# Binder variants against a PAS fold-4 domain-containing protein

The target is a PAS fold-4 domain-containing protein from Rhodospirillales.

Target sequence: MSPEATRFAQACLALRNEGLLRKAAFRAENLPVDLLPNVAILDWAPPENLRVRLAGTALCTSYGRDITGLDVLDLPSGLPPEHNRDALMQALRTPDLTAHLVSFQHGGMTVAYERLAHPLVDTEGTARWLAVWVKLRPGLTRTVFMGLVGED

Starting minibinder: MSEPRTREYSLTIGANGVPTARFYDPDGTERARLDGLAPDPDIDPEPVDAGLEDMEDFVEALLAARPDSPALARALRAVRRARRAVRRLL

A model of the two together, with the target as the first chain:
């Protein structure tokens, strides 16, 4: 995992109170500013889905469009959309940090990205949002990633 | 089909502390799962070991910042156990 992923994980753990990360504590001013372009917040869409509430500029650039308001099933990826949805739902149901390394081959090239996730709770302690940090590993470009999901 | 393609693997850090790795065929069907036990013999062990090494380094960095965390200590032991199992296939 990259140094940036480690710093995001450390920031999430530092903002927790008694093992919970409250939505109100997860604010731009409480995070290292250089991590913000790769941050998103997802709304839980009961019972088994998620929708992009907010997404950093680097994430939108990586997807080639503004992804705010999209269902996670509509996000381009190198895996079937249900796998991303299921991984993110599992992260929402995990009352702790979840770390993913996704690596696969496409057209003789290795594509890899890092994803960190932590549930955000309301004042009742119920997880209703998912904080995520996503970045392509160094040496990959947005063009390679979009080629995989665009099937050009 | 000379070797399985590594599609996605994950590590959950926290109360249960058990790393998981899931491997999918190109059509999205889950082919194999590693849940802290012996790996599926059809997986390619080299990229799985590299991913688990990355996760080991990550958990070590978190544990250095929170050295009294039982959850991080359990996660580190689980990742190390999974690595030993995968490395027997190298």

Every structure and binding effect described here is predicted by computation, not measured.

## 1. Leu11→Glu + Phe58→Ile

Leu11, in the binder's first strand, makes a backbone hydrogen bond with target Ala99. Phe58, in its first helix, packs against target Met1, Thr6, Ala9, Ala99 and Leu116.

The mutant is predicted to bind worse than the starting design, which remains the incumbent. No reliable bound arrangement emerges. A charge beside the paired strands or the loss of the ring from a largely nonpolar patch could be responsible.

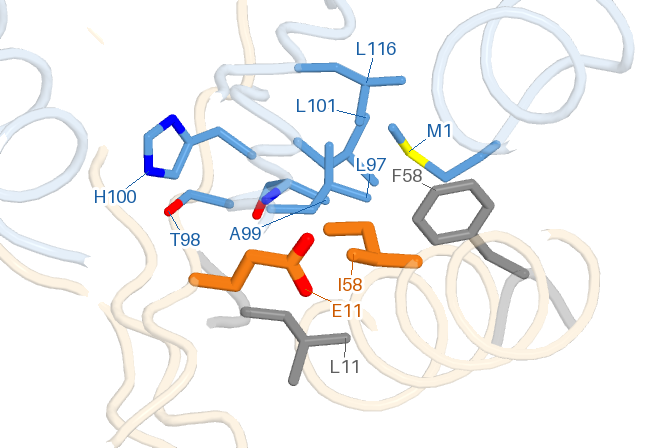
Phe58→Ile + Leu11→Glu laid onto the earlier pose, with old side chains gray, new ones orange and target residues, including Met1, Ala99 and Leu116, blue. Only one of the repeated predictions is pictured each time, with dashes for its possible hydrogen bonds; the text follows the consensus of the predictions, so the two can differ.

## 2. Met55→Tyr

Met55, in the binder's first helix, only grazes target Ala99.

Predicted binding is weaker, and the swap is dropped. The mutant's placement is uncertain; perhaps a rigid ring cannot fit where flexible methionine does.

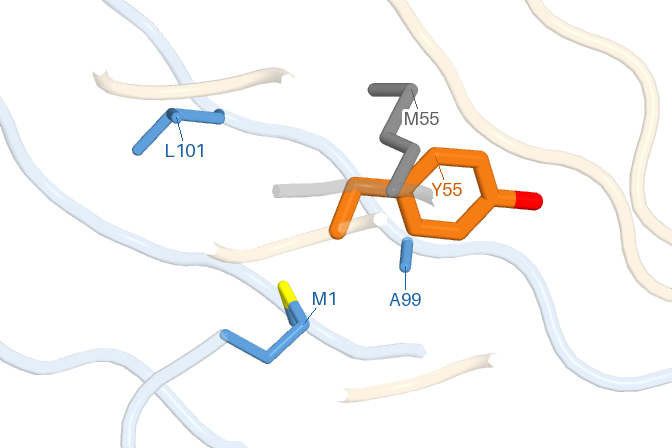
Met55→Tyr with target Met1, Ala99 and Leu101.

## 3. Tyr24→Asn + Phe58→Tyr

Tyr24, in the binder's second strand, rests against target His83, while Phe58 occupies the patch around target Ala99.

The predicted effect is negative, so the incumbent stands. There is no dependable model of the complex. Asparagine removes an aromatic face and tyrosine brings a hydroxyl into mostly nonpolar surroundings, and either might be costly.

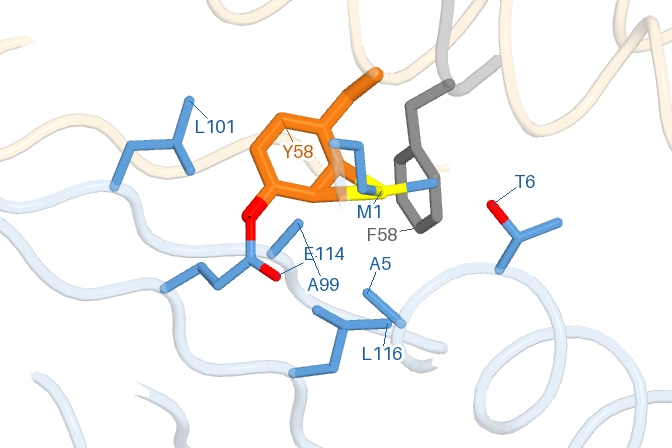
Phe58→Tyr with target residues including Met1, Ala99, Glu114 and Leu116.

## 4. Glu8→Leu + Gly51→Ala

Glu8, in the binder's first strand, packs against target Val102 and forms a salt bridge with target Arg115. Gly51, in the first helix, has no consistent contact with the target.

The modelled interface improves, and this mutant becomes the incumbent. The binder shifts, with Leu8 lying against target His100 and Ala51 brushing target Leu101. Binder Thr6 gains packing with target Phe104 and a hydrogen bond to the backbone of target Gly78, and the backbone of binder Ala15 bonds to target Asp96.

The salt bridge appears dispensable. Nonpolar packing by leucine may replace it, or alanine may steady the helix; the swaps cannot be judged separately.

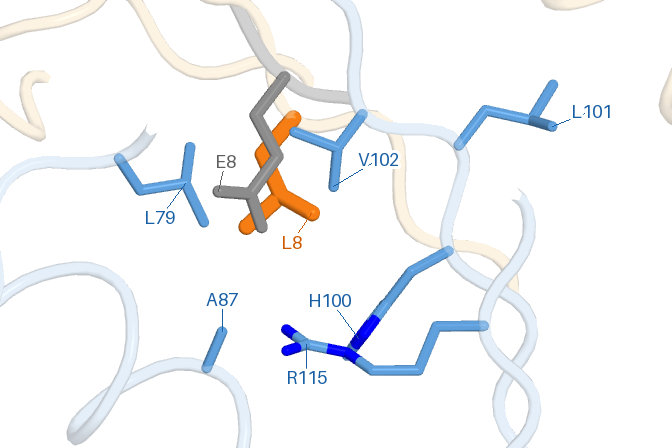
Glu8→Leu with target residues including His100, Val102 and Arg115.

## 5. Asp25→Asn + Phe58→Met

Binder loop residue Asp25 makes glancing contact with target His83. Phe58 keeps its earlier partners and now also reaches target Ala5.

Predicted binding is much weaker, and neither swap is kept. The mutant cannot be placed with confidence. Every replacement of Phe58 so far has fared poorly, suggesting that its flat ring matters, although each came with a second swap.

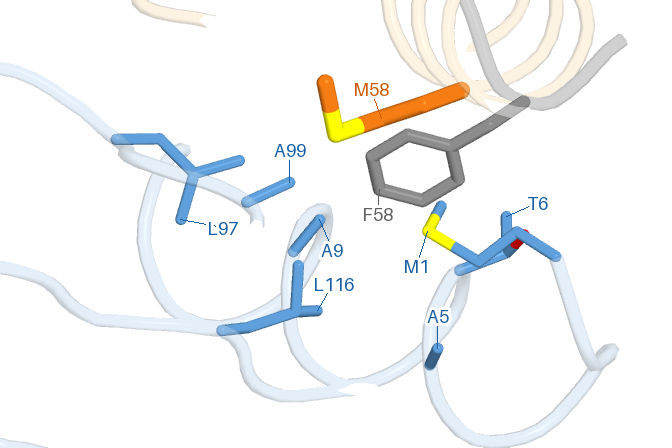
Phe58→Met with target residues including Met1, Ala5, Ala99 and Leu116.

## 6. Arg7→Asn + Leu62→Phe

Binder Arg7 pairs through its backbone with target Ser103. Leu62, a helical turn beyond Phe58, packs against target Thr6 and Ala9.

The modelled interface deteriorates sharply, leaving the incumbent in place. No convincing complex is found. Asparagine is a poor strand former, and phenylalanine may crowd the target's helix, so both swaps are suspects.

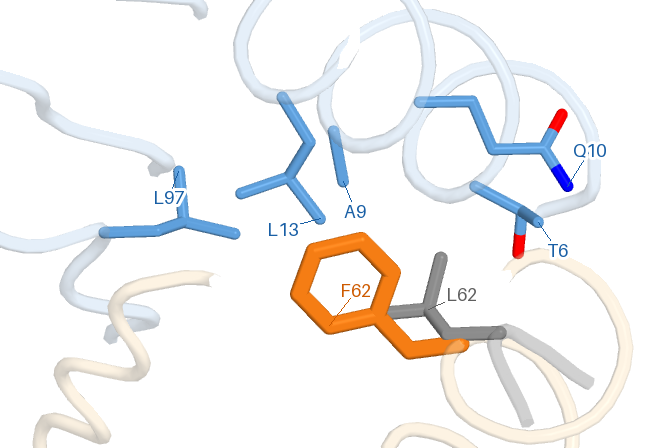
Leu62→Phe laid onto the earlier pose, with target residues including Thr6, Ala9 and Leu13.

## 7. Tyr9→Val + Arg66→Asn

Binder Tyr9 meets target Leu101 through both a backbone hydrogen bond and packing. Arg66, in a binder loop, lies against target Leu13.

This mutant is predicted to bind far better and takes over as the incumbent. Val9 keeps the backbone bond without the packing, and Asn66 scarcely reaches Leu13. Binder Arg7 gains a hydrogen bond to target Ser103, and binder Tyr24 settles against target Leu79 and Pro80. Binder Ala15 loses its bond to target Asp96, and binder Asn16 its contacts with target Pro95.

Compact, β-branched valine favors strands and may let the binder seat more comfortably, though Asn66 could share the credit.

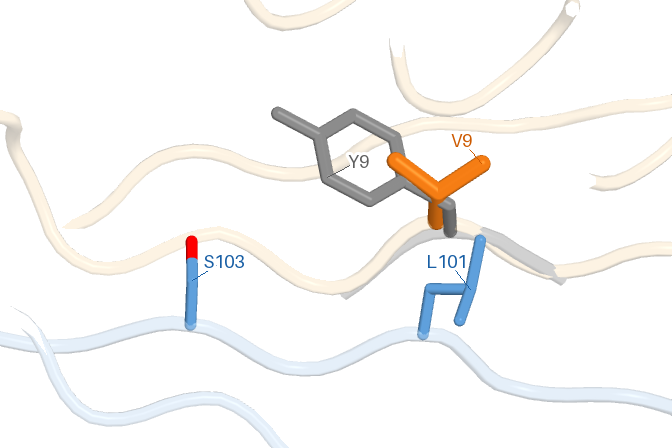
Tyr9→Val with target Leu101 and Ser103.

## 8. Leu11→Met

Binder Leu11 contributes a backbone hydrogen bond to target Ala99.

The predicted effect is strongly negative, and leucine stays. Met11 makes the same bond, so the contacts offer no explanation. Leucine's branched shape may support the strand from within the binder, a role that both methionine and the earlier glutamate could fill poorly.

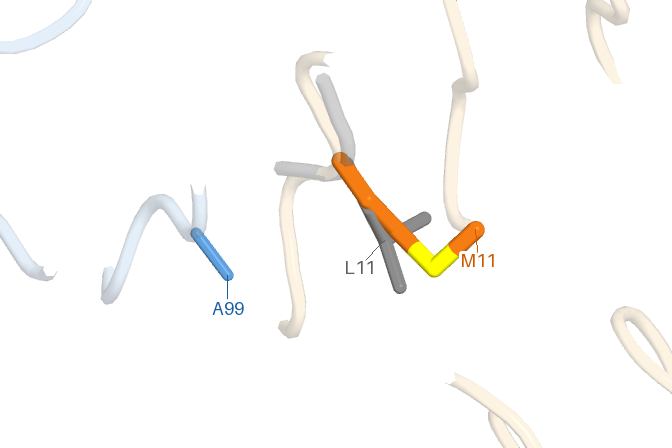
Leu11→Met with target Ala99.

## 9. Val9→Tyr + Asp35→Glu

Binder Val9 bonds to the backbone of target Leu101. Asp35, in the binder's third strand, has no lasting contact with the target.

The mutant is predicted to bind much worse and is set aside. Tyr9 keeps the bond and packs against Leu101 again, and binder Ala65 reaches target Gln10, while Glu35 remains out of contact. However, binder Tyr24 loses target Leu79 and Pro80, and binder Ile13 stops packing against target Leu97.

This partial reversal of mutant 7 suggests that tyrosine gains local contact at the expense of fit elsewhere, although Glu35 cannot be excluded.

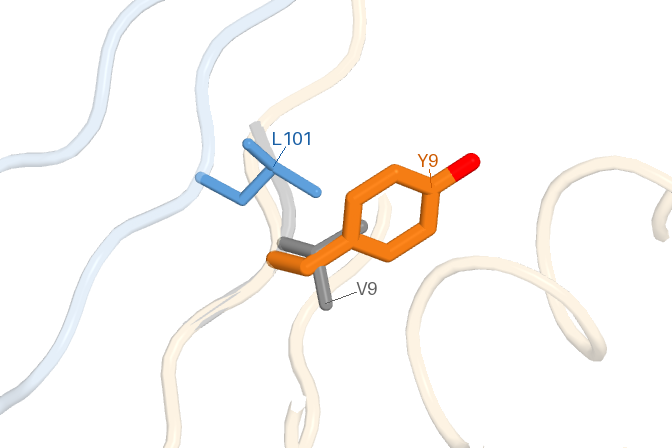
Val9→Tyr with target Leu101.

## 10. Phe23→Gln

Phe23, in the binder's second strand, makes no regular contact with the target.

Predicted binding is stronger, making this mutant the incumbent. Gln23 is also out of contact, but binder Phe58 now packs against target Ala99, a contact that had lapsed. The benefit is presumably indirect, and the contacts leave its cause unclear.

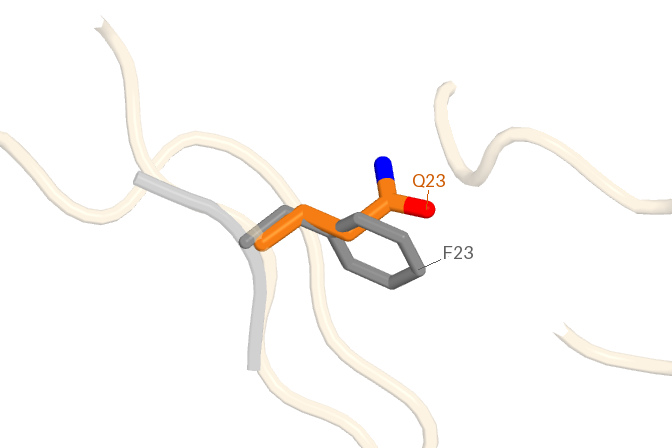
Phe23→Gln, with no target residue near enough to be drawn.

## 11. Leu62→Lys

Binder Leu62 packs against Ala9 in the target's helix.

The modelled interface deteriorates greatly, so leucine is retained. Lys62 still touches Ala9, and binder Thr6 regains its bond to the backbone of target Gly78, but binder Phe58 loses target Ala99. A charge probably suits this nonpolar spot poorly. Together with the earlier phenylalanine, this points to a preference for a medium-sized aliphatic side chain.

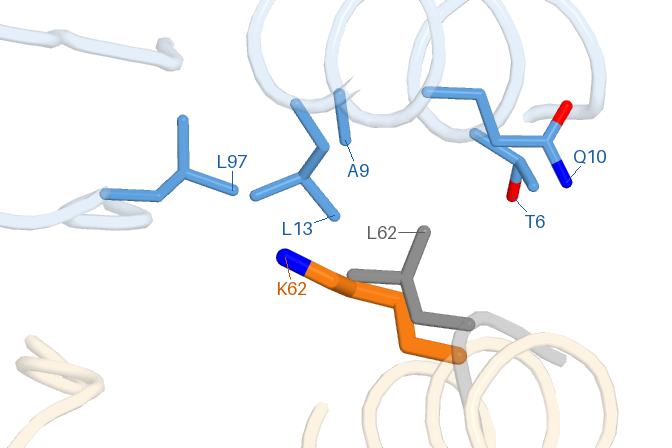
Leu62→Lys with target residues including Thr6, Ala9 and Leu13.

## 12. Pro4→Gln + Ile13→Phe

Both residues lie in binder loops. Pro4 rests against target Gln105, while Ile13 packs against target Asp96 and Leu97 and bonds to the backbone of Leu97.

Predicted binding is essentially unchanged, and the incumbent holds. Gln4 and Phe13 preserve these contacts, though binder Phe58 loses target Ala99. Both positions seem tolerant of these swaps, unless their effects cancel.

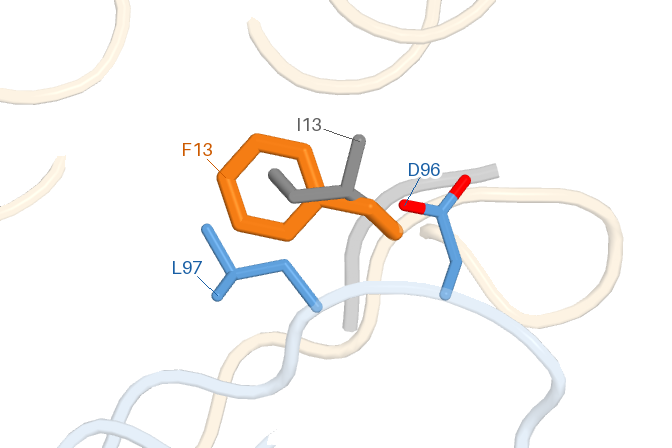
Ile13→Phe with target Asp96 and Leu97.

## 13. Ile13→Ser

Binder Ile13 covers target Asp96 and Leu97 just past the end of the paired strands.

The predicted effect is heavily negative, and the swap is discarded. No trustworthy bound model results. Serine could in principle make the same backbone bond, so the likely loss is the nonpolar bulk that isoleucine and phenylalanine both supply.

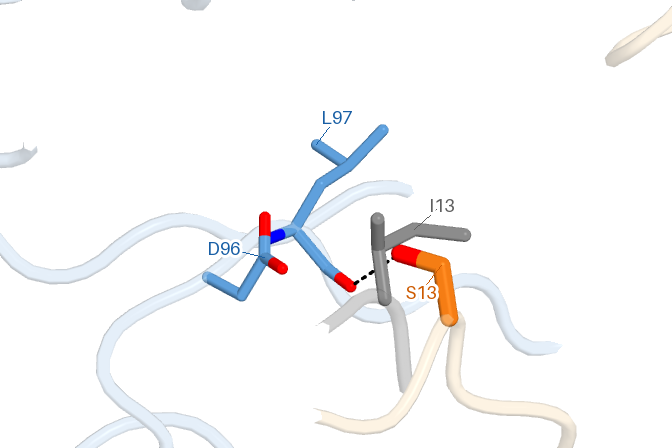
Ile13→Ser with target Asp96 and Leu97.

## 14. Ile13→Met

The incumbent's Ile13 again starts against target Asp96 and Leu97.

The mutant is predicted to bind about equally well, so isoleucine stays. Met13 gives up Asp96 but retains both the packing and the backbone bond with Leu97. A sizeable hydrophobic group against Leu97 appears to matter more than its exact shape.

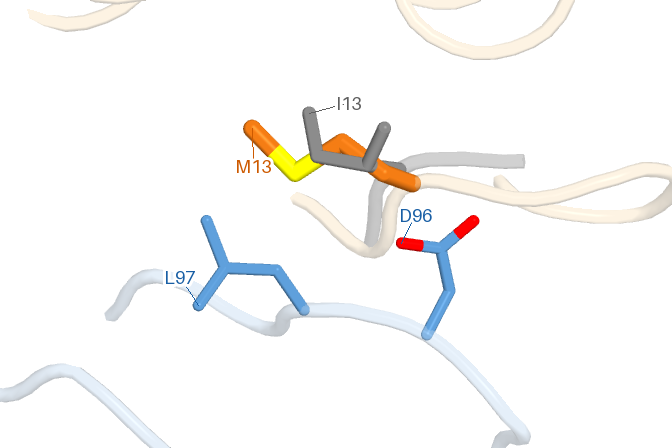
Ile13→Met with target Asp96 and Leu97.

## 15. Val9→Arg

Binder Val9 pairs with target Leu101 through the backbone.

Predicted binding is far weaker, and valine is kept. Arg9 preserves the bond and binder Ser10 gains packing with target His100, but binder Ile13 loses target Asp96 and binder Phe58 loses target Leu97. Made alone, this swap shows that the side chain matters here. Arginine and tyrosine are both larger than valine and lack its β-branch, which may disturb how the strand sits.

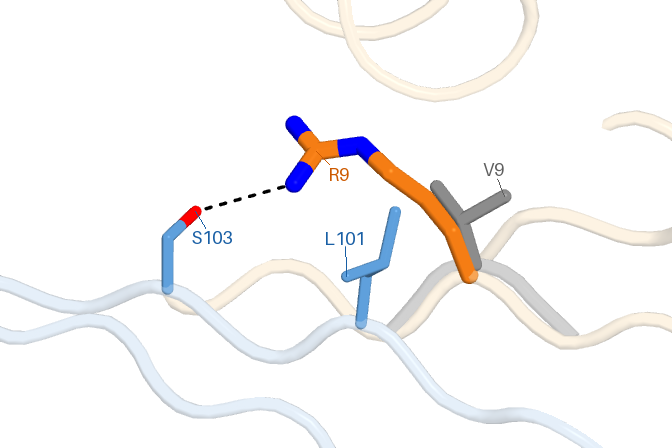
Val9→Arg with target Leu101 and Ser103.

## What this target wants

The best design is mutant 10, carrying Glu8→Leu + Tyr9→Val + Phe23→Gln + Gly51→Ala + Arg66→Asn. It is predicted to bind far better than the start, and its interface is modelled with confidence.

Final sequence: MSEPRTRLVSLTIGANGVPTARQYDPDGTERARLDGLAPDPDIDPEPVDAALEDMEDFVEALLAANPDSPALARALRAVRRARRAVRRLL

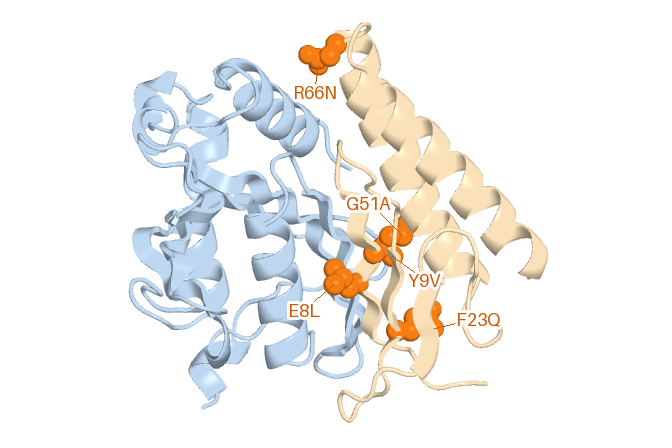
The final complex, with the target pale blue, the binder pale orange and side chains that differ from the start as orange spheres.

The predictions favor a binder that pairs with the edge of the target's sheet, joining the backbones of binder residues 7, 9, 11 and 13 to target Ser103, Leu101, Ala99 and Leu97. Side chains still count along this stretch: compact valine at 9, leucine at 11 and a substantial hydrophobic residue at 13. Leucine at 8, against target Leu79 and His100, accompanies the improvement.

Beside the strand, the favored binder helix presents a nonpolar face, with flexible Met55 against target Ala99 to Leu101, aromatic Phe58 among target Met1, Thr6, Ala9, Leu97, Ala99 and Leu116, and Leu62 against target Ala9. Binder Asp54 forms a salt bridge with target Arg137, though its value is untested, and binder Tyr24 covers target Leu79, Pro80 and His83. Away from the interface, glutamine is preferred to phenylalanine at binder position 23.

In the binder, the predictions disfavor long or bulky residues at 9, methionine at 11, serine at 13, tyrosine at 55 and lysine at 62. Replacing Phe58 or Tyr24 also looks risky, although that evidence comes only from paired swaps.